# Editing a nanobody against a core-binding domain

The target is a core-binding (CB) domain-containing protein from Hyphomicrobiaceae.

Target sequence: MRKFNAENERVKRGYIDFLRHADGKSEATIDKCAAALNRFEESTGFKPFKNFYIEQAKRFKLKLERSRNPNSGEPLSVATRGATRRLVKVFFKWLAFRPGCRSKIHPADAEYFNLTAKDKAVAHAL

Starting nanobody, numbered sequentially along its chain: QVQLVETGGGLVQPGGSLRLSCTASGFTGGISFATWYRQAPGKQRELVAVIESREGLTNYTDSVRGRFTISRDNTKNMVYLQMNSLKPEDTAVYYCNVDFDDSWGQGTQVTVSS

In silico complex, binder last:
Amino acid sequence: MRKFNAENERVKRGYIDFLRHADGKSEATIDKCAAALNRFEESTGFKPFKNFYIEQAKRFKLKLERSRNPNSGEPLSVATRGATRRLVKVFFKWLAFRPGCRSKIHPADAEYFNLTAKDKAVAHAL
Amino acid sequence: QVQLVETGGGLVQPGGSLRLSCTASGFTGGISFATWYRQAPGKQRELVAVIESREGLTNYTDSVRGRFTISRDNTKNMVYLQMNSLKPEDTAVYYCNVDFDDSWGQGTQVTVSS
Repeated sequence: MRKFNAENERVKRGYIDFLRHADGKSEATIDKCAAALNRFEESTGFKPFKNFYIEQAKRFKLKLERSRNPNSGEPLSVATRGATRRLVKVFFKWLAFRPGCRSKIHPADAEYFNLTAKDKAVAHAL
Repeated sequence: QVQLVETGGGLVQPGGSLRLSCTASGFTGGISFATWYRQAPGKQRELVAVIESREGLTNYTDSVRGRFTISRDNTKNMVYLQMNSLKPEDTAVYYCNVDFDDSWGQGTQVTVSS
């Protein structure tokens, strides 16, 4: 199983640079973004971000519902799961602008990270 | 808490134009992204247009490309959507959203009918 993807690491560096310089986001916010992206990568087996497809978002949402804090063993809070999902969504909106990704990812593809009625029904059954 | 207020909607004939405005307040720091969404009755909210703050790059859903233009005024934390050549299928409530925020305003109704 892959533990990292070198192309993904370069993409994440570019995104963090964008957040730091364009937006002035705090280091705490940047750390949360990095953690969220790592969770997404784990859910795909560290596949390249640029090859994103909608089933990856669906699987990620499901895995988040089952996720636990690695230190405490407690389920992630509703707030933490929501924030994590939104941080990944915004990253994919940014990625869709990148030159190597514009023909492969549309900003609207990031909307597959939103919870649907079906997603909420599945989460309830788990 | 970010507060979003959308204005500029209304009734218009096919082929007409409208300019929507979004004011974001209660926001700390800069805006990385601004997005316009729309939701027609019985449908899911869909992304219409997005603008990123650093270079002003834009993108659009295919159905509005060439007809709609998103822009922003960095000095006023305002976002605009210029809608030209409006069609009945553009009828929806339009919402704006910024960055990582999960808040929604009341939206502004756009109705395009003969």

Nothing here is measured in a lab: all structures, and the effects of all edits, are computed predictions.

## Mutant 1: G30R and E52A

The starting nanobody is the first baseline. Its G30, in CDR1, hydrogen-bonds through the backbone to target D23 and K25, and its E52, in CDR2, rests against target F18 and F97.

The mutant is a poorer predicted binder and is set aside. It has no reliable pose from which to read contacts. Alanine may be too short to cover the two aromatic rings, though either edit could be responsible.

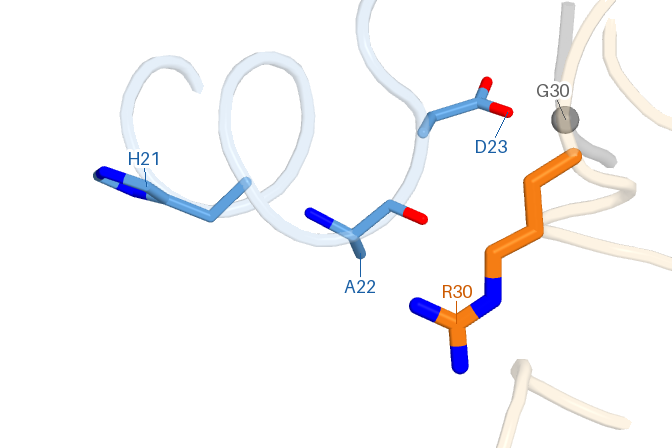
G30R overlaid on the baseline pose near target H21, A22 and D23, with the old side chain gray, the new one orange and target residues blue. These views use one predicted model apiece and draw its polar contacts as dashes; the text follows the consensus of the predictions, so the two can differ.

## Mutant 2: F33H and D99F

Binder F33, in CDR1, nestles among target F18, V90, K93, W94 and F97. Binder D99, in CDR3, forms a salt bridge with target K25 but also lies near the like-charged D23.

The predicted loss is large, and the baseline stands. The binding mode becomes uncertain. Histidine probably fills this largely hydrophobic site less well, and phenylalanine cannot replace a salt bridge.

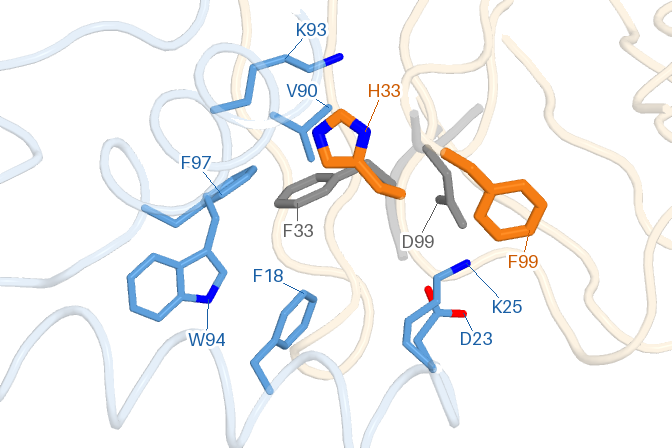
F33H and D99F overlaid on the baseline pose with target F18, K25, V90 and W94.

## Mutant 3: S32N and E52R

S32, in the binder's CDR1, touches target F18 and hydrogen-bonds to D23. Binder E52 lies against target F18 and F97.

This pair gives a much poorer predicted binder and is dropped. No dependable pose emerges. Asparagine may not reproduce serine's hydrogen bonding, and a long, charged arginine may fit badly beside the rings.

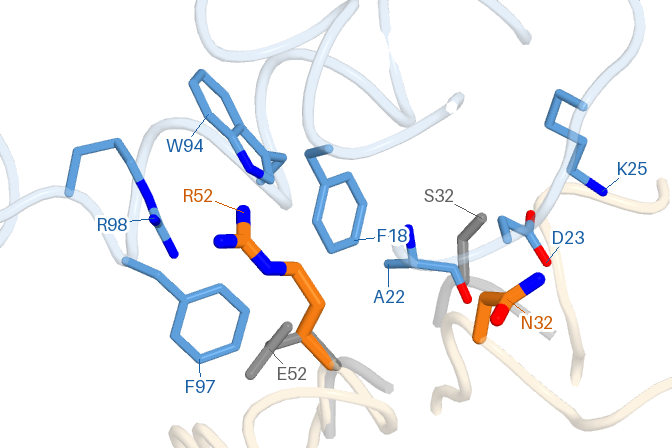
S32N and E52R overlaid on the baseline pose with target F18, D23 and F97.

## Mutant 4: T58P and D99Y

Binder T58, in CDR2, only grazes target F97 and R102, while binder D99 pairs with target K25.

A large predicted loss leaves the baseline unchanged. The complex is too uncertain to interpret in detail. Tyrosine removes the charge facing K25, and proline, which lacks a backbone NH, could distort the binder's strand.

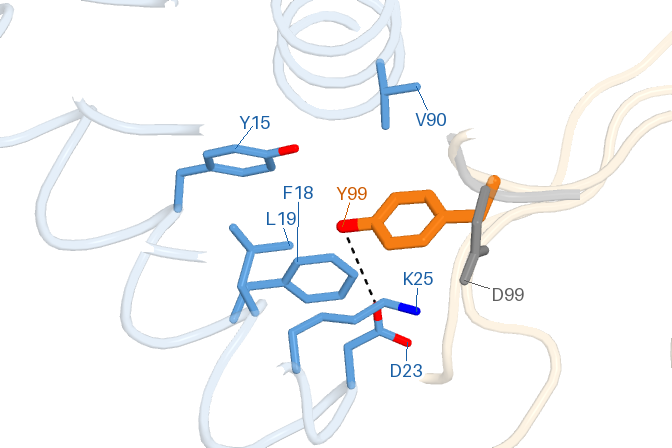
D99Y with target F18, L19, D23 and K25.

## Mutant 5: S32M and D101E

Binder S32 contacts target F18 and hydrogen-bonds to D23. Binder D101, in CDR3, just brushes target R86.

The mutant is a much better predicted binder, and both edits enter the baseline. M32 trades the hydrogen bonds for packing against target F18, L19 and A22, while E101 stays marginal. Binder F100 gains contacts with target K25, T29 and C33, and binder R54 leaves A22. Methionine's flexible, nonpolar chain plausibly suits this helix face, but neither edit is tested alone.

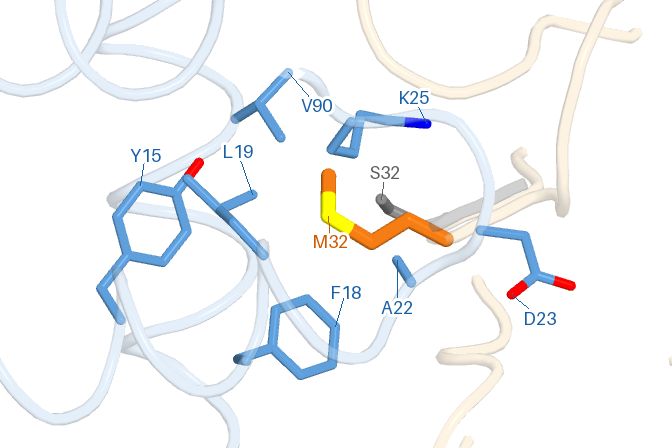
S32M with target F18, L19, A22 and D23.

## Mutant 6: G30Y and V50L

Binder G30 shares a backbone hydrogen bond with target D23. V50, in the binder's CDR2, sits against target F97 and P107.

The result is a large predicted loss, so neither edit is kept. The nanobody has no well-defined placement. Leucine may overfill the space that valine occupies, or a bulky ring may disturb CDR1.

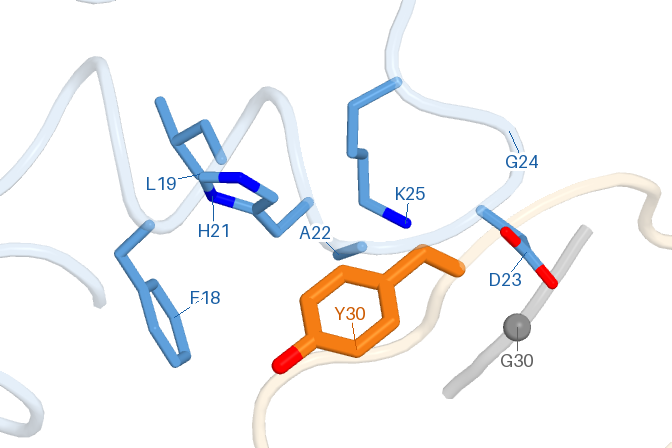
G30Y overlaid on the baseline pose near target A22, D23 and K25.

## Mutant 7: R54G and F100W

Binder R54, in CDR2, leans on target F18 and H21. Binder F100, in CDR3, packs among target K25, T29, C33, L87 and V90, and its backbone hydrogen-bonds to R86.

This is a poorer predicted binder, and the baseline holds. G54 makes no lasting contact, while W100 keeps the phenylalanine's partners and also packs against R86. The cost may come from losing the arginine's packing, from a strained fit of the larger ring, or from both.

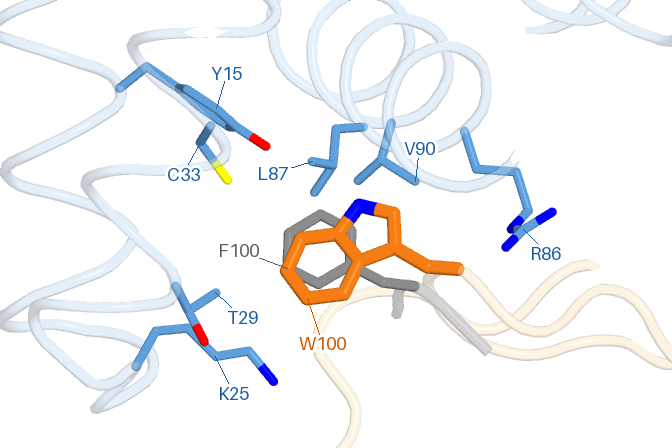
F100W with target K25, T29, C33, R86, L87 and V90.

## Mutant 8: S53M

Binder S53, in CDR2, has no consistent contact with the target.

The edit brings a predicted gain and joins the baseline. M53 does not engage the target either. Elsewhere, binder N59 picks up target H106, while binder E52 loses target F97 and binder F100 loses T29. These contacts do not explain the gain, which might reflect a change in the loop's shape.

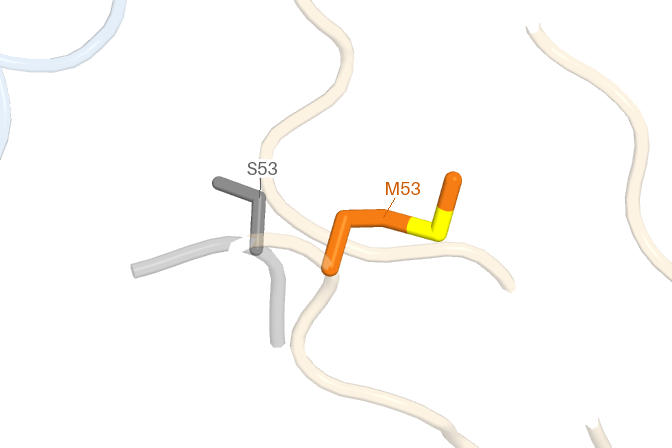
S53M, with no target residue close enough to draw.

## Mutant 9: F27L and F100Y

Binder F27, in CDR1, lightly touches target K25. Binder F100 packs against target C33, L87 and V90 and keeps its backbone bond to R86.

The outcome is a predicted loss, and the edits are discarded. Neither new residue holds a steady contact. The salt bridge from binder D99 to target K25 also goes, as does the contact of binder L47 with target P107. Tyrosine's hydroxyl may be unwelcome in the mostly nonpolar pocket, although F27L could also unsettle CDR1.

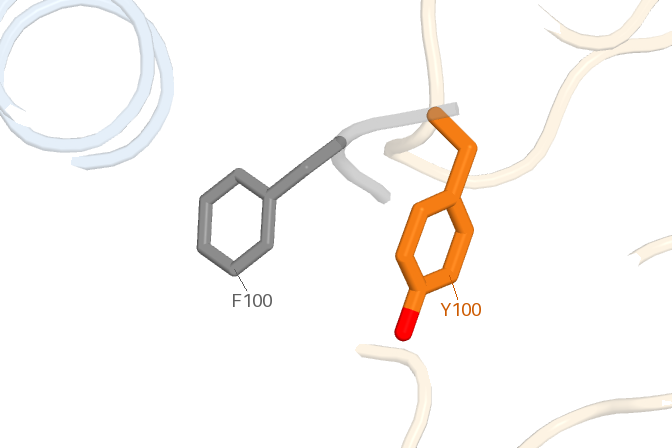
F100Y, with the old binder overlaid on the new pose and no target residue close enough to draw.

## Mutant 10: L57W and N59G

Both positions are in the binder's CDR2. L57 rests on target F97, and N59 spans target F97, H106 and P107.

The mutant is a far poorer predicted binder and goes no further. W57 still meets F97, but G59 only skims F97 and P107. Binder F33 also loses target F18, and binder L47 loses P107. Removing the asparagine side chain probably leaves a gap, and the tryptophan may shift neighboring contacts.

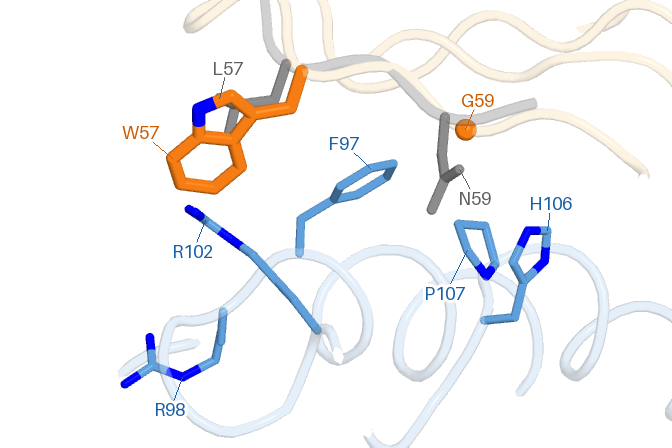
L57W and N59G with target F97, H106 and P107.

## Mutant 11: M32E and E52F

Binder M32 lies across target F18, L19, A22 and K25. In this baseline, binder E52 makes only glancing contact with target F18.

The predicted loss is large, and the baseline is retained. No trustworthy pose remains. Glutamate would bring a negative charge to a nonpolar patch near target D23, and phenylalanine may be too bulky for position 52.

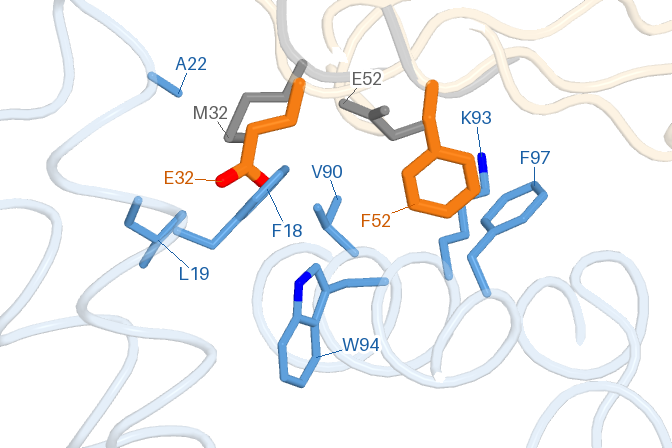
M32E and E52F overlaid on the baseline pose with target F18, L19, A22 and F97.

## Mutant 12: G30R

Binder G30 now has only faint contact with target D23 and K25.

Predicted binding is essentially unchanged, and the edit is not adopted. R30 brushes target A22, D23 and K25 without forming a salt bridge. Binder E52 regains target F97, while binder L47 loses P107. Position 30 seems peripheral enough here to tolerate arginine without profiting from it.

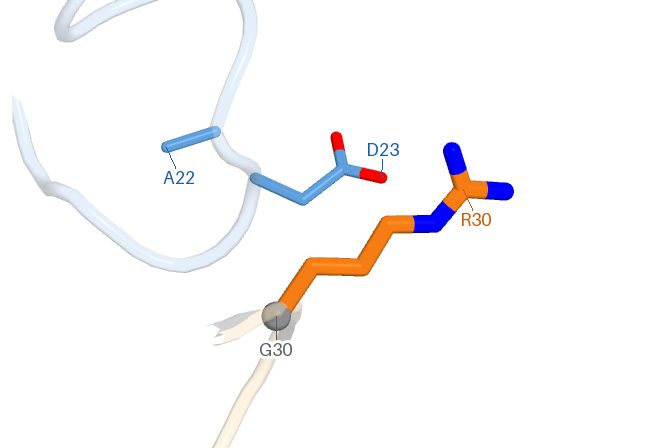
G30R near target A22 and D23.

## Mutant 13: G30R and E52V

Binder G30 grazes target D23 and K25, and binder E52 grazes target F18.

Together these edits make a better predicted binder, which becomes the baseline. R30 remains peripheral, but V52 packs against both target F18 and F97. Binder E55 gains a salt bridge to target R98 and binder F100 recovers T29, though binder F33 loses F97.

Because G30R alone is neutral on the same baseline, E52V probably supplies the gain. Valine is nonpolar and compact, and may fit where alanine is too small and arginine or phenylalanine too large.

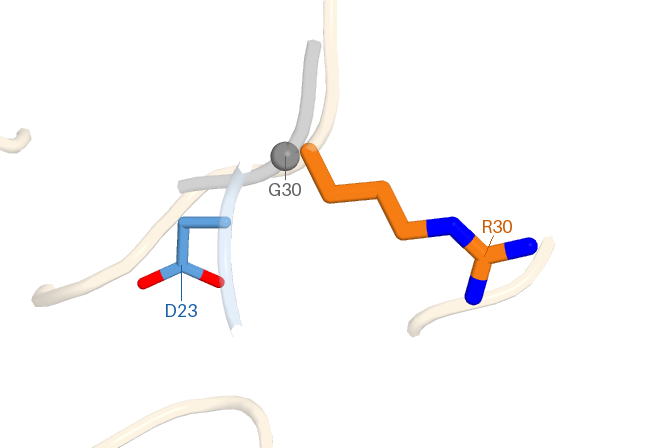
G30R near target D23.

## Mutant 14: T35Q and F100W

Binder T35, in CDR1, hydrogen-bonds to target K93. Binder F100 occupies its pocket among target K25, T29, C33, L87 and V90.

A large predicted loss follows, so the baseline stays. Q35 still bonds to K93, and W100 adds packing with target L19 and R86. The contacts alone do not account for the loss, though either larger side chain could crowd the interface.

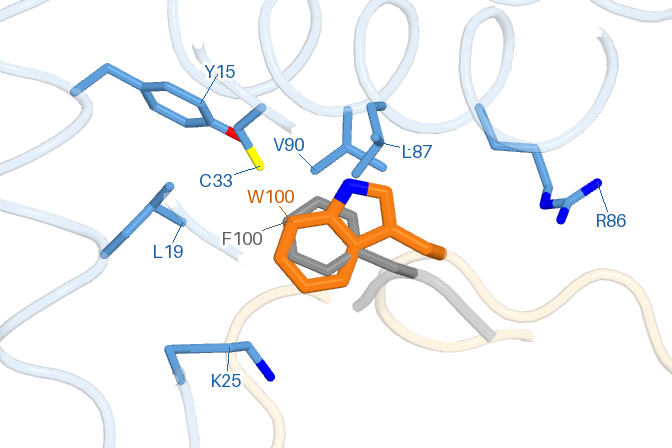
F100W with target L19, K25, C33, R86, L87 and V90.

## Mutant 15: I31T and D102L

Binder I31, in CDR1, makes slight contact with target D23. Binder D102, in CDR3, packs against target R86 and forms a salt bridge with it.

The mutant is a poorer predicted binder and is not kept. T31 has no stable contact, and binder F100 loses target T29. L102 still lies against R86 but cannot pair with its charge, a likely cost even though I31T may contribute.

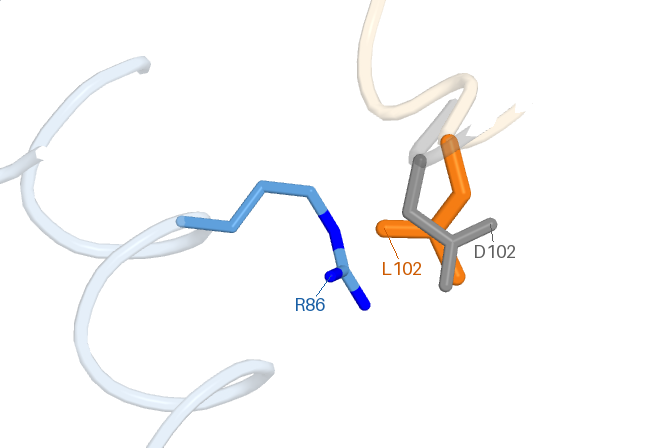
D102L beside target R86.

## Mutant 16: E101R

Binder E101, in CDR3, has only a light contact with target R86.

This single edit causes a large predicted loss and is rejected. The pose is no longer reliable. The binder's acidic D99, E101 and D102 lie near the target's basic K25 and R86, so reversing one charge probably replaces attraction with repulsion. Electrostatics can matter even where direct contact is slight.

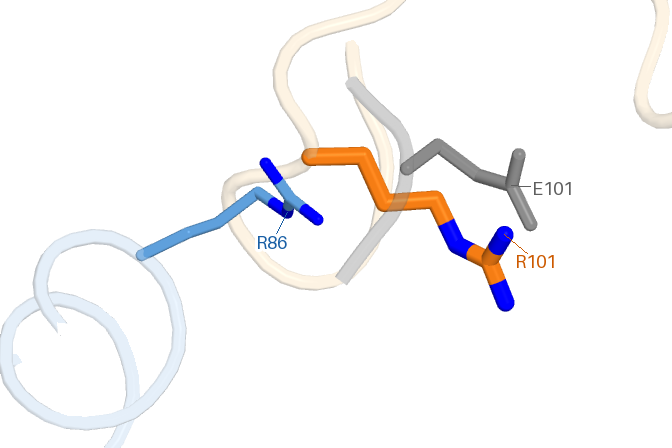
E101R overlaid on the baseline pose beside target R86.

## Mutant 17: E55D and F100W

Binder E55, in CDR2, forms a salt bridge with target R98. Binder F100 fills the pocket beside target C33, L87 and V90.

The pair yields a much poorer predicted binder, leaving the baseline in place. D55 loses steady contact, probably because aspartate is too short to reach R98. W100 again adds target L19 and R86. Every mutant carrying F100W is a predicted loss, which casts suspicion on the larger ring, although it always comes with another edit.

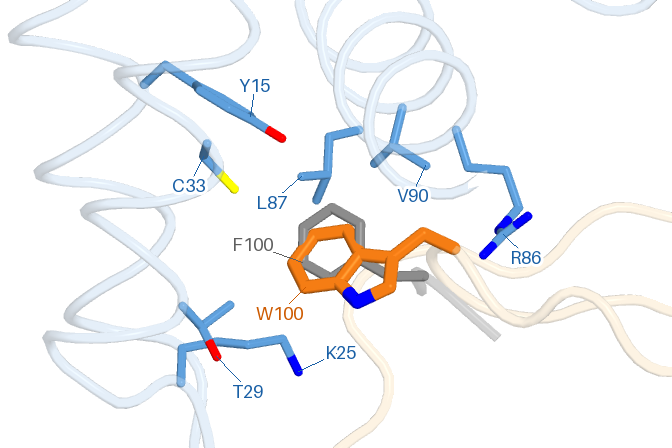
F100W with target K25, T29, C33, R86, L87 and V90.

## Mutant 18: F33Y and D99R

Binder F33 is surrounded by target F18, V90, K93 and W94, and binder D99 pairs with target K25.

The predicted loss is large, and neither edit is carried forward. No convincing pose is found. Arginine would face K25 with a like charge, and tyrosine may bury a hydroxyl among hydrophobic neighbors.

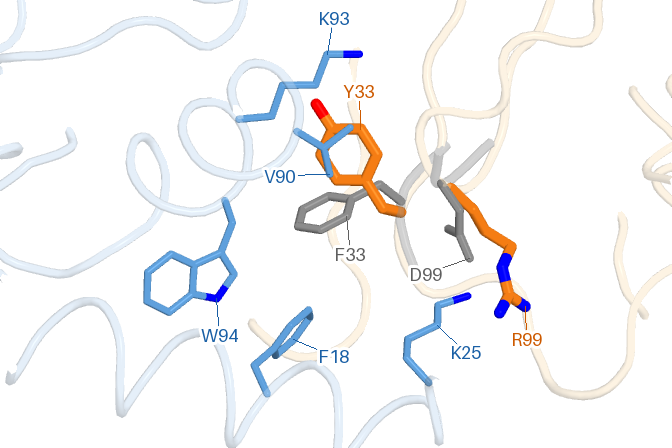
F33Y and D99R overlaid on the baseline pose with target F18, K25, V90, K93 and W94.

## The final design

The best design is mutant 13, carrying G30R, S32M, E52V, S53M and D101E. It is a much better predicted binder than the start, and its interface is modelled with confidence.

Final sequence: QVQLVETGGGLVQPGGSLRLSCTASGFTGRIMFATWYRQAPGKQRELVAVIVMREGLTNYTDSVRGRFTISRDNTKNMVYLQMNSLKPEDTAVYYCNVDFEDSWGQGTQVTVSS

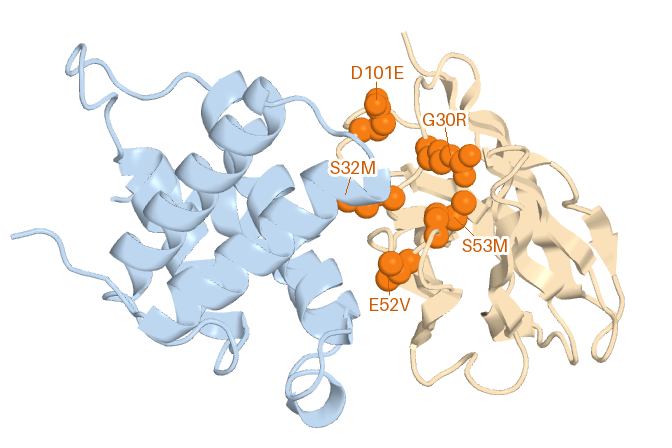
The whole final complex, with the target pale blue, the binder pale orange and side chains that differ from the start as orange spheres.

## What the predictions favor against this target

The predictions favor nonpolar side chains of well-matched size at the center. Binder M32 covers target F18 and L19, while V50, V52 and L57 gather around target F97. Phenylalanine appears best at binder position 33, against target V90 and W94, and at position 100, against target C33, L87 and V90. Methionine at binder position 53 gives a predicted gain without steady target contact.

Around this center, the models favor acids facing the target's basic residues: binder D99 with K25, E101 and D102 near R86, and the long E55 with R98. Binder T35 and framework Y37 hydrogen-bond to target K93, and Y37 also bonds to E111. Binder L47, N59 and Y60 hold the region around target H106 and P107, although Y37, L47 and Y60 are never varied.

The clearest thing to avoid is a positive charge at binder position 101. Paired edits also argue, less directly, against removing the acids at 99 and 102, changing the rings at 33 and 100, putting asparagine or glutamate at 32, adding bulk at 50 or 52, and shortening 54, 55 or 59. A larger side chain that touches more of the target does not by itself make a better predicted binder.